The target is a bacterial DUF4258 domain-containing protein, possibly a single domain of it.

Target sequence: MSFVNNGATKPIRLSYHARGYFSRRGFTEAEVCDAIRTSPWRATRGPRWETSKEFPYNTVWNGTFYAVKRVRPIFVEEATEIVVVTVYTYFF

Starting antibody Fv, numbered sequentially along each chain: VH: QVQLQESGAELMKPGASVKLSCKTSGYDFTLYVMEWLKQRPGHGLEWVGEIKPRPGITKYNEKFKGRATFTADTSSNMAYMQLSSLTTEDSAIYYCARSINGPYGGFDYWGQGTSVTVSS VL: DIVMTQSPSSLSVSAGEKVTLSCKSSQSLQYDDGLPIGLAWYQQKPGQAPKLLIYGNSIRYSGVPDRFTGSGSGTDFTLTISSVQAEDLAVYYCQNSNGDYATFGAGTKLELK

Structure prediction before any mutation:
């Protein structure tokens, strides 16, 4: 079930685990924050949420050209902040 | 101080519906998932499902599909579970429990349990 | 959904002994995809609701004595009680909360000889 986020204005913090994937998965903190703040949230079971956003890419990733990057963060909304648990990326 | 207070014991006939309540206090009801569990002697703990009180998103165990309904009233900090088409297999203690709000899960506060007895 | 299998079903021990309880999942609960392990352990005494002991596989919940230790990875998880006390007599449940369902093991009953 899709859900329009309720004005996700809390600070967004990437966990140490999620930060370890920046170079391997090709997402940026700005892209993660953009997705969370501007895209509908989908509930998963338990306290976690997910969302996704596609960005024009039109460049090379690991030797292959791709036109589009999709960034899919998994996160929780805590009392004072949003904590990103992990981020998946997809290239097309 | 976090507290979950469940409604009192229910004696029911087969085919009826029952609505159980869970009154919460001592925390922000809207930031935590509320879990519902069933426990029968000899059958351990079984997850019935859960609700995110804001905005009322629910998830159900397939075994209770179409019979269990969760609601939440954020103005009164109340969670509810309705179970319809009761059979003797539904005789159990039912718990509400709060999920930890964080990446790991786990249910840190539990109600005292509500006994439901279904007999003909 | 993920099936959780606990062993043994019951265990009788003397006070002061070290106890190890087993919990196995039907699928790997690996952290390598970026999700933390949602493995929890609960203690339930007769007539009471369960109490959370361990979450996140190895994190002790607030107020839980340090004689309780959670460990494991992949499909094999354990709860260790380093020196059993009389107050530890209970049924212990493991739970996976990562999947589409929160699924529990059938429990291990701990009895004192």
């Amino acid at each position: 079930m899709s859900f329009v986020n309720n004005g996700a204005t809390k600070p967004i913090r990437l966990s140490y685990h999620a930060r370890g994937y920046f170079s391997r998965r090709g997402f940026t903190e700005a892209e993660v924050c953009d997705a969370i703040r501007t895209s509908p949230w989908r509930a998963t079971r338990g306290p976690r949420w997910e969302t996704s956003k596609e960005f024009p890419y039109n460049t090379v990733w690991n030797g292959t050209f791709y036109a589009v990057k999709r960034v899919r963060p998994i996160f929780v909304e805590e009392a004072t902040e949003i904590v990103v648990v992990t981020v998946y990326t997809y290239f097309f | 101080q976090v507290q979950l207070q469940e409604s009192g014991a229910e004696l029911m006939k087969p085919g009826a519906s029952v609505k159980l309540s869970c009154k919460t206090s001592g925390y922000d009801f809207t930031l935590y998932v509320m879990e519902w569990l069933k426990q029968r002697p000899g059958h351990g703990l079984e997850w019935v499902g859960e609700i995110k009180p804001r905005p009322g998103i629910t998830k159900y165990n397939e075994k209770f599909k179409g019979r269990a309904t969760f609601t939440a009233d954020t103005s009164s900090n109340m969670a509810y579970m309705q179970l319809s088409s009761l059979t003797t297999e539904d005789s159990a203690i039912y718990y509400c429990a709060r999920s930890i709000n964080g990446p790991y899960g786990g249910f840190d506060y539990w109600g005292q349990g509500t006994s439901v007895t279904v007999s003909s | 959904d993920i099936v959780m299998t606990q062993s043994p079903s019951s265990l009788s021990v003397s006070a002061g002994e070290k106890v190890t309880l087993s919990c196995k999942s039907s699928q790997s609960l690996q952290y390598d995809d970026g999700l933390p392990i949602g493995l929890a352990w609960y203690q339930q005494k007769p007539g009471q609701a369960p109490k959370l002991l361990i979450y996140g596989n190895s994190i002790r919940y607030s107020g839980v004595p340090d004689r309780f230790t959670g460990s494991g990875s992949g499909t094999d998880f354990t709860l260790t009680i380093s020196s059993v006390q009389a107050e530890d007599l209970a049924v212990y449940y493991c739970q996976n909360s990562n999947g589409d369902y929160a699924t529990f093991g059938a429990g291990t009953k701990l009895e004192l000889k």

All structures and outcomes here are computed, and none has been checked by experiment.

The first step combines heavy-chain Leu31Gly/Arg54Leu with light-chain Asp100Lys, and is predicted to be severely damaging. In the starting design, Leu31 of CDR-H1 rests against target Glu77 and Ala79, while Arg54 of CDR-H2 forms a salt bridge with that glutamate. The variant cannot be placed reliably on the target, perhaps because both packing and charge pairing are removed from one patch.

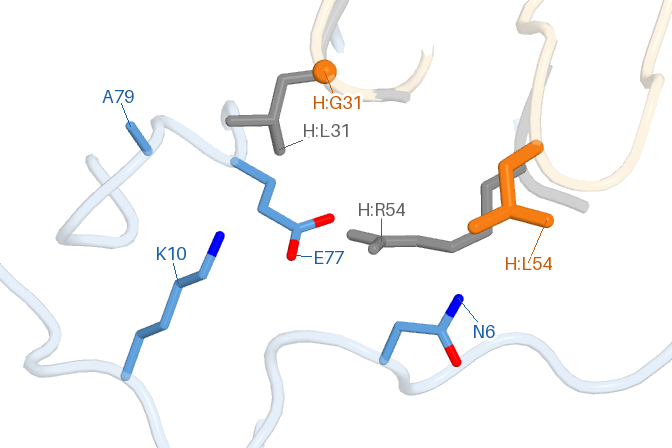
Heavy-chain Leu31Gly/Arg54Leu near target Glu77 and Ala79, with old side chains in gray, new ones in orange and target residues in blue. Here and below, any dashes link polar atoms that lie close in one sampled model; the text goes by what most predictions agree on, which may be fewer bonds.

Light-chain Tyr31Ser/Gly34Val/Asp100Tyr/Tyr101His also ranks below the starting design. Val34 in CDR-L1 keeps the glycine's backbone hydrogen bond to target His17 and adds contacts with Thr86 and Tyr88. The other positions hardly engage the target before or after, so the contacts leave the decline unexplained.

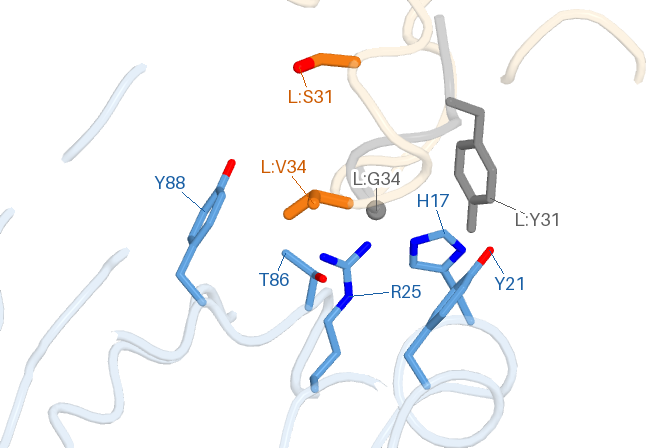
Light-chain Gly34Val/Tyr31Ser with target His17, Thr86 and Tyr88.

With heavy-chain Leu31Gln/Ile100Lys/Asn101Leu and light-chain Tyr101Phe, predicted binding is weaker. Gln31 fails to reproduce the leucine's packing on target Glu77 and Ala79. In CDR-H3, Leu101 has no amide to maintain the asparagine's hydrogen bond to the Glu77 backbone. Either loss could loosen this edge of the interface.

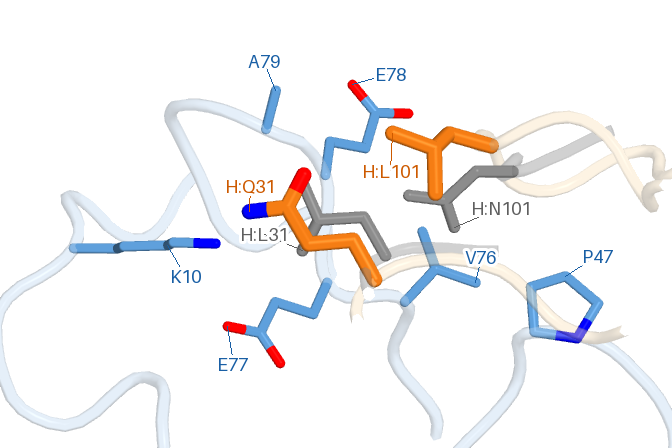
Heavy-chain Leu31Gln/Asn101Leu beside target Glu77, Glu78 and Ala79.

Heavy-chain Ser99Met/Gly102Asn with light-chain Leu35Glu/Ser97Asn is predicted to be advantageous, and all four mutations pass into the running best. Ser99 only grazes target Pro47, whereas the longer, nonpolar methionine settles against its ring, a plausible source of the gain. Glu35 gives up the leucine's packing on target Thr86 and lies loosely near His17 and Arg48. Asn97 preserves a backbone hydrogen bond to target Arg45, and Asn102 remains peripheral.

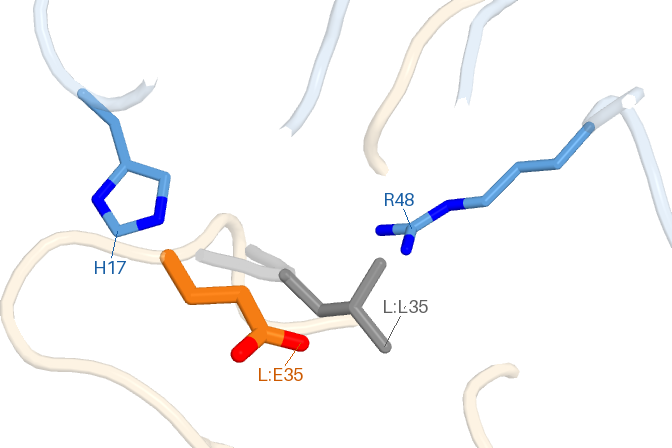
Light-chain Leu35Glu near target His17 and Arg48, with the old binder laid onto the new pose.

The modelled interaction gets weaker on adding heavy-chain Leu31Val and light-chain Tyr31Phe/Pro36Ser. The shorter valine still reaches target Glu77 but not Ala79, and Ser36 loses the proline's contact with target Val85. Phe31 now lies against target Arg48, and light-chain Asp33 gains a salt bridge to it, but these additions apparently do not compensate.

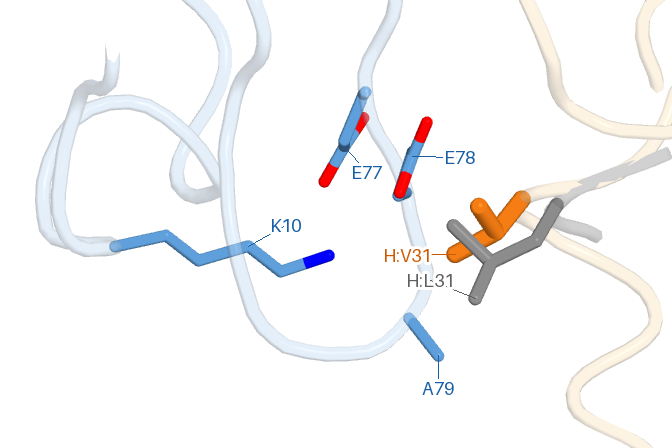
Heavy-chain Leu31Val beside target Glu77 and Ala79.

Heavy-chain Lys52Arg with light-chain Asp33Thr/Glu35Tyr/Ala102Trp ranks lower than the running best. Arg52 still lies against target Ala43 and Trp49, exchanging a hydrogen bond to the Thr44 backbone for one to that of Arg48. Tyr35 reaches target Val85, and Trp102 meets Gly46. Meanwhile, heavy-chain Glu50 loses its salt bridge to target Arg45 and its hydrogen bond to the Gly46 backbone, suggesting that the added bulk disturbs a valuable polar anchor.

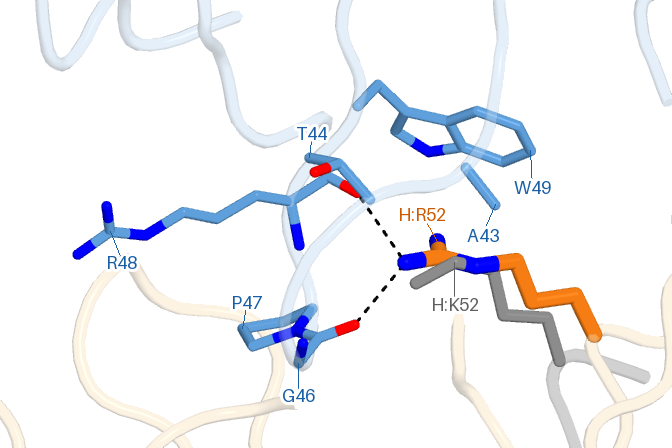
Heavy-chain Lys52Arg along the target segment from Ala43 to Trp49.

Predicted binding is stronger with heavy-chain Ile57Val and light-chain Pro36Ile/Gly38Leu, and this variant becomes the running best. Val57 keeps its hold on target Ala43 but leaves Trp49, which heavy-chain Pro55 now contacts. Heavy-chain Lys52 gains a hydrogen bond to the target Arg48 backbone, while heavy-chain Pro103 loses its bond to that residue.

In CDR-L1, Ile36 rests on target His17 where the proline touched Val85, light-chain Tyr31 takes over at Val85, and Leu38 just brushes Arg48. Replacing a proline and a glycine changes the backbone's preferences, so the benefit may come from a reseated loop.

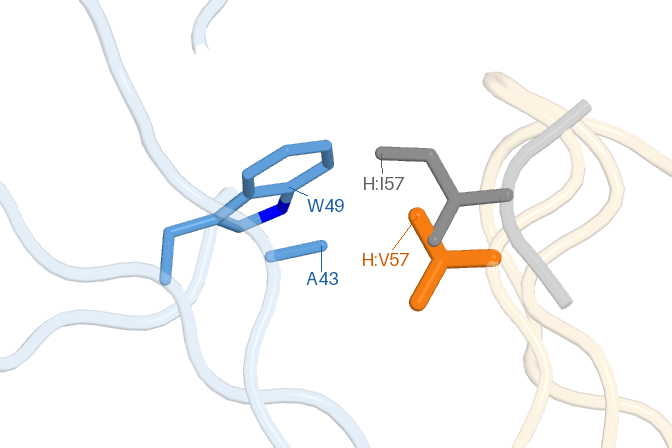
Heavy-chain Ile57Val next to target Ala43 and Trp49.

Heavy-chain Glu50Gln/Lys59Gly/Pro103Ala is predicted to be damaging. Neutral Gln50 cannot form the salt bridge to target Arg45 and also loses the bond to the Gly46 backbone. Gly59 removes the lysine's packing on the same arginine. Since Ala103 still contacts target Val85, the loss of support around Arg45 is the likelier cause.

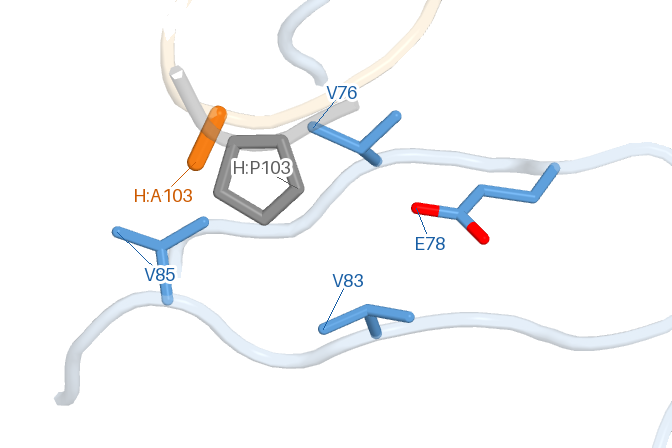
Heavy-chain Pro103Ala among target Val76, Val83 and Val85.

The step to heavy-chain Asn101Phe/Pro103Ser and light-chain Glu35Tyr makes the modelled interaction much weaker. Phe101 trades the hydrogen bond to the target Glu77 backbone for packing on Glu77 and Glu78. Tyr35 still touches target His17 but lacks the hydrogen bonds that Glu35 makes there in the running best. Ser103 retains Val85 and adds a backbone bond to Arg48 of the target, yet aromatic surface seems a poor substitute for the lost polar contacts.

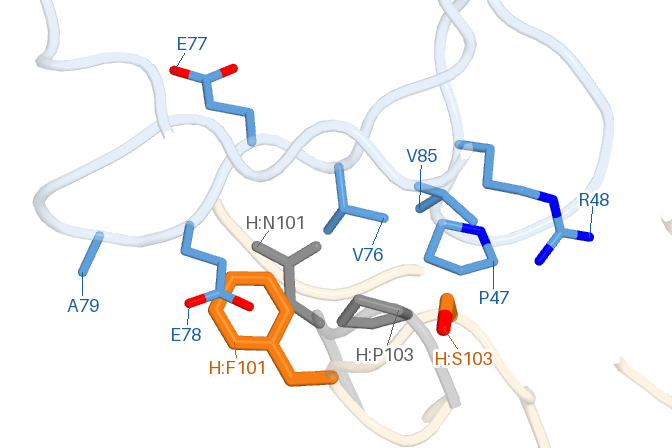
Heavy-chain Asn101Phe/Pro103Ser with target Arg48, Glu77, Glu78 and Val85.

A lower rank follows from heavy-chain Leu31Glu/Pro55Ala/Pro103Phe with light-chain Gly99Phe. Phe103 spreads across target Arg48, Ile74, Val76 and Val85, a largely nonpolar patch suited to a ring, and Phe99 also lies against Arg48. However, Glu31 loses the leucine's packing and brings a negative charge toward target Glu77, while Ala55 no longer reaches Trp49. These losses may outweigh the better-filled patch.

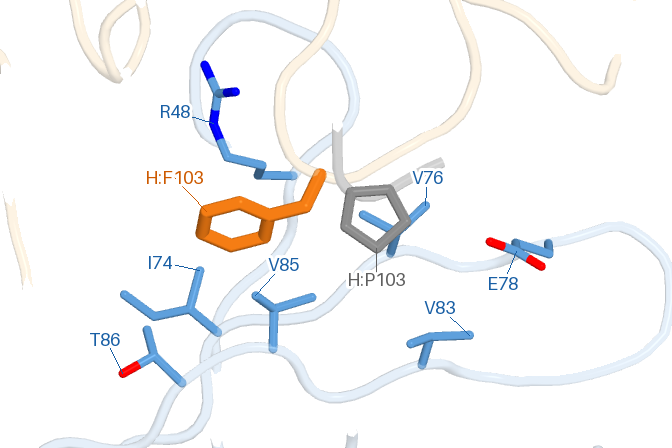
Heavy-chain Pro103Phe with target Arg48, Ile74, Val76 and Val85.

Heavy-chain Glu50Asp/Ile100Trp with light-chain Leu38Trp ranks far lower. Asp50 keeps the charge but is shorter, and it engages neither target Arg45 nor Gly46, which suggests that reach matters as well. Trp100 adds little at target Pro47. Trp38 presses on target Arg45 and Arg48, possibly crowding the interface, as heavy-chain Val33 and Val57 both lose their packing.

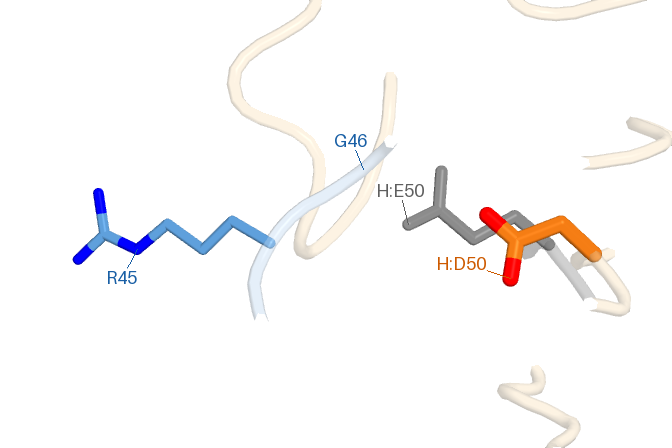
Heavy-chain Glu50Asp near target Arg45 and Gly46.

For heavy-chain Val33Ala/Lys52Asp/Asn101Arg with light-chain Asn97Tyr, predicted binding is far weaker. No dependable bound structure emerges, so only the old contacts offer clues. Val33 covers target Gly46, and Asn101 and Asn97 bond to target Glu77 and Arg45, respectively. Lys52 lays its long side chain against target Ala43 and Trp49 while donating hydrogen bonds to the nearby backbone, roles that a short, negative aspartate is unlikely to fill.

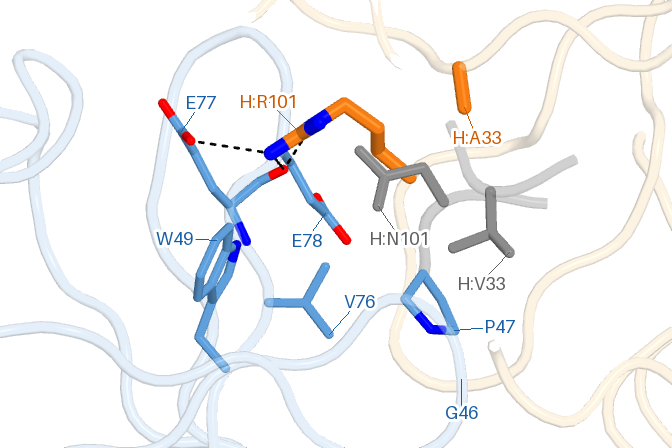
Heavy-chain Asn101Arg/Val33Ala with target Gly46, Pro47 and Glu77.

The modelled interaction weakens with heavy-chain Glu50Met/Arg54His and light-chain Gly99Ser. Methionine has length but no carboxylate, and the salt bridge to target Arg45 and the bond to Gly46 both disappear. The other mutated positions are marginal before and after, since Arg54 no longer pairs with target Glu77 in the running best. Suspicion therefore falls on position 50, although light-chain Glu35 also loosens its grip on target His17.

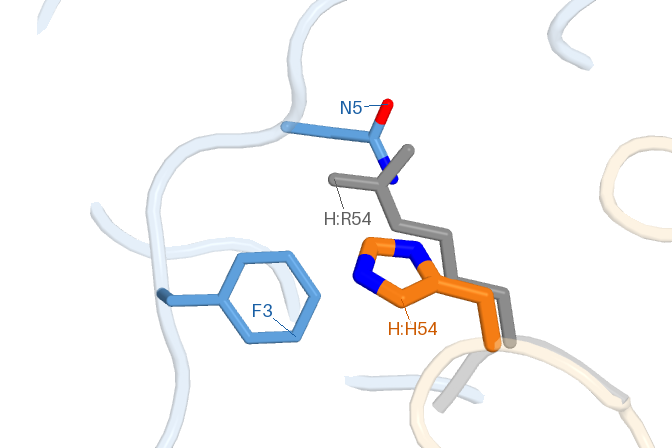
Heavy-chain Arg54His near target Phe3 and Asn5.

Heavy-chain Leu31Lys/Val33Ile/Pro55Trp is predicted to be damaging. Ile33 extends its packing from target Gly46 to Pro47, and Trp55 maintains contact with Trp49. Lys31 might seem a natural partner for target Glu77, but it makes no lasting contact. The missing leucine may matter, as may the lost bond from heavy-chain Lys52 to the target Arg48 backbone.

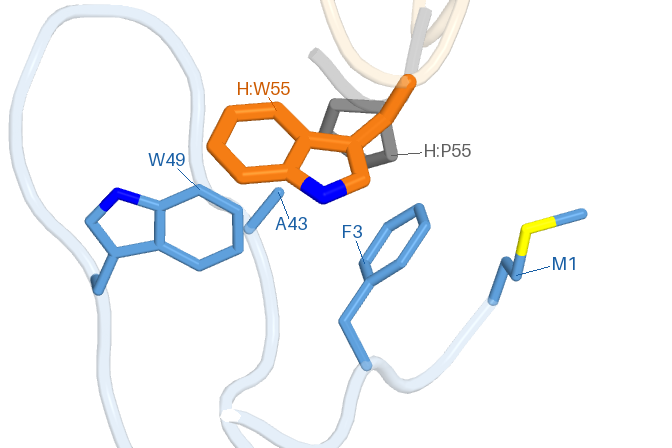
Heavy-chain Pro55Trp beside target Phe3, Ala43 and Trp49.

Combining heavy-chain Pro55Met with light-chain Asp33Phe/Gly34Thr/Asp100Tyr gives weaker predicted binding. Met55 leaves target Trp49 for Phe3, and Tyr100 keeps a backbone bond to Arg45. Phe33 gains packing on target Tyr21, Arg25 and Tyr88, and Thr34 on His17. Their neighbor, light-chain Asp32, loses its hydrogen bonds to target His17 and Tyr21, so the new bulk may displace a better partner.

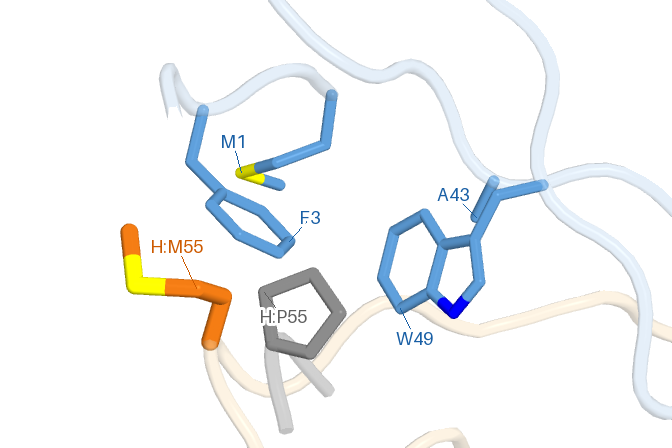
Heavy-chain Pro55Met with target Phe3, Ala43 and Trp49.

Heavy-chain Pro55Ser/Val57Tyr with light-chain Tyr31Val/Ile36Leu is predicted to be tolerated, ranking about level with the running best without replacing it. Tyr57 stretches along target Ala43, Thr44 and Arg45 and bonds to the Arg45 backbone. Ser55 and Leu36 keep their contacts with target Trp49 and His17, respectively. Val31 forfeits the tyrosine's packing on target Arg48, Val85 and Thr86, and light-chain Glu35 loses its hydrogen bonds to His17, so gains and losses may cancel.

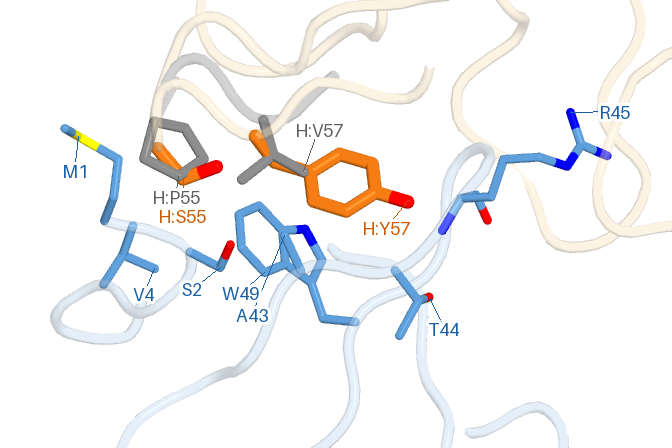
Heavy-chain Pro55Ser/Val57Tyr with target Ala43, Thr44, Arg45 and Trp49.

The best design overall carries heavy-chain Ile57Val/Ser99Met/Gly102Asn and light-chain Leu35Glu/Pro36Ile/Gly38Leu/Ser97Asn. It ranks higher than the start, and its interface is predicted with moderate confidence.

Final sequence: VH: QVQLQESGAELMKPGASVKLSCKTSGYDFTLYVMEWLKQRPGHGLEWVGEIKPRPGVTKYNEKFKGRATFTADTSSNMAYMQLSSLTTEDSAIYYCARMINNPYGGFDYWGQGTSVTVSS VL: DIVMTQSPSSLSVSAGEKVTLSCKSSQSLQYDDGEIILLAWYQQKPGQAPKLLIYGNSIRYSGVPDRFTGSGSGTDFTLTISSVQAEDLAVYYCQNNNGDYATFGAGTKLELK

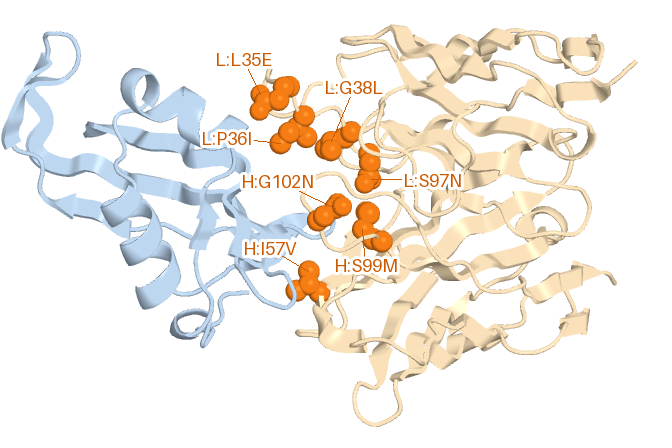
The whole final complex, with the target in pale blue, the binder in pale orange and side chains that differ from the start as orange spheres.

Because the mutations come in groups, preferences at single positions remain inferences. The predictions favor a binder that grips the target from Ala43 to Trp49. Heavy-chain position 50 appears to need glutamate's charge and length to pair with target Arg45, supported by heavy-chain Lys59 and the backbones of light-chain Asn97 and Asp100. Heavy-chain Lys52 supplies a long hydrogen-bond donor for the target backbone. Around it, nonpolar heavy-chain Val33, Pro55, Val57 and Met99 cover target Gly46, Trp49, Ala43 and Pro47, respectively.

At target Glu77, the predictions favor leucine at heavy-chain position 31 for packing and asparagine at 101 for a hydrogen bond to the backbone. Target Val85 suits the rings of heavy-chain Pro103 and light-chain Tyr31. Target His17 is served by the carboxylates of light-chain Asp32 and Glu35 and the packing of Ile36, with Asp32 also forming a salt bridge to target Arg25.

The changes to avoid, on these predictions, are shortening or neutralizing heavy-chain Glu50, replacing heavy-chain Leu31 or Asn101, and adding aromatic bulk that costs established hydrogen bonds and salt bridges.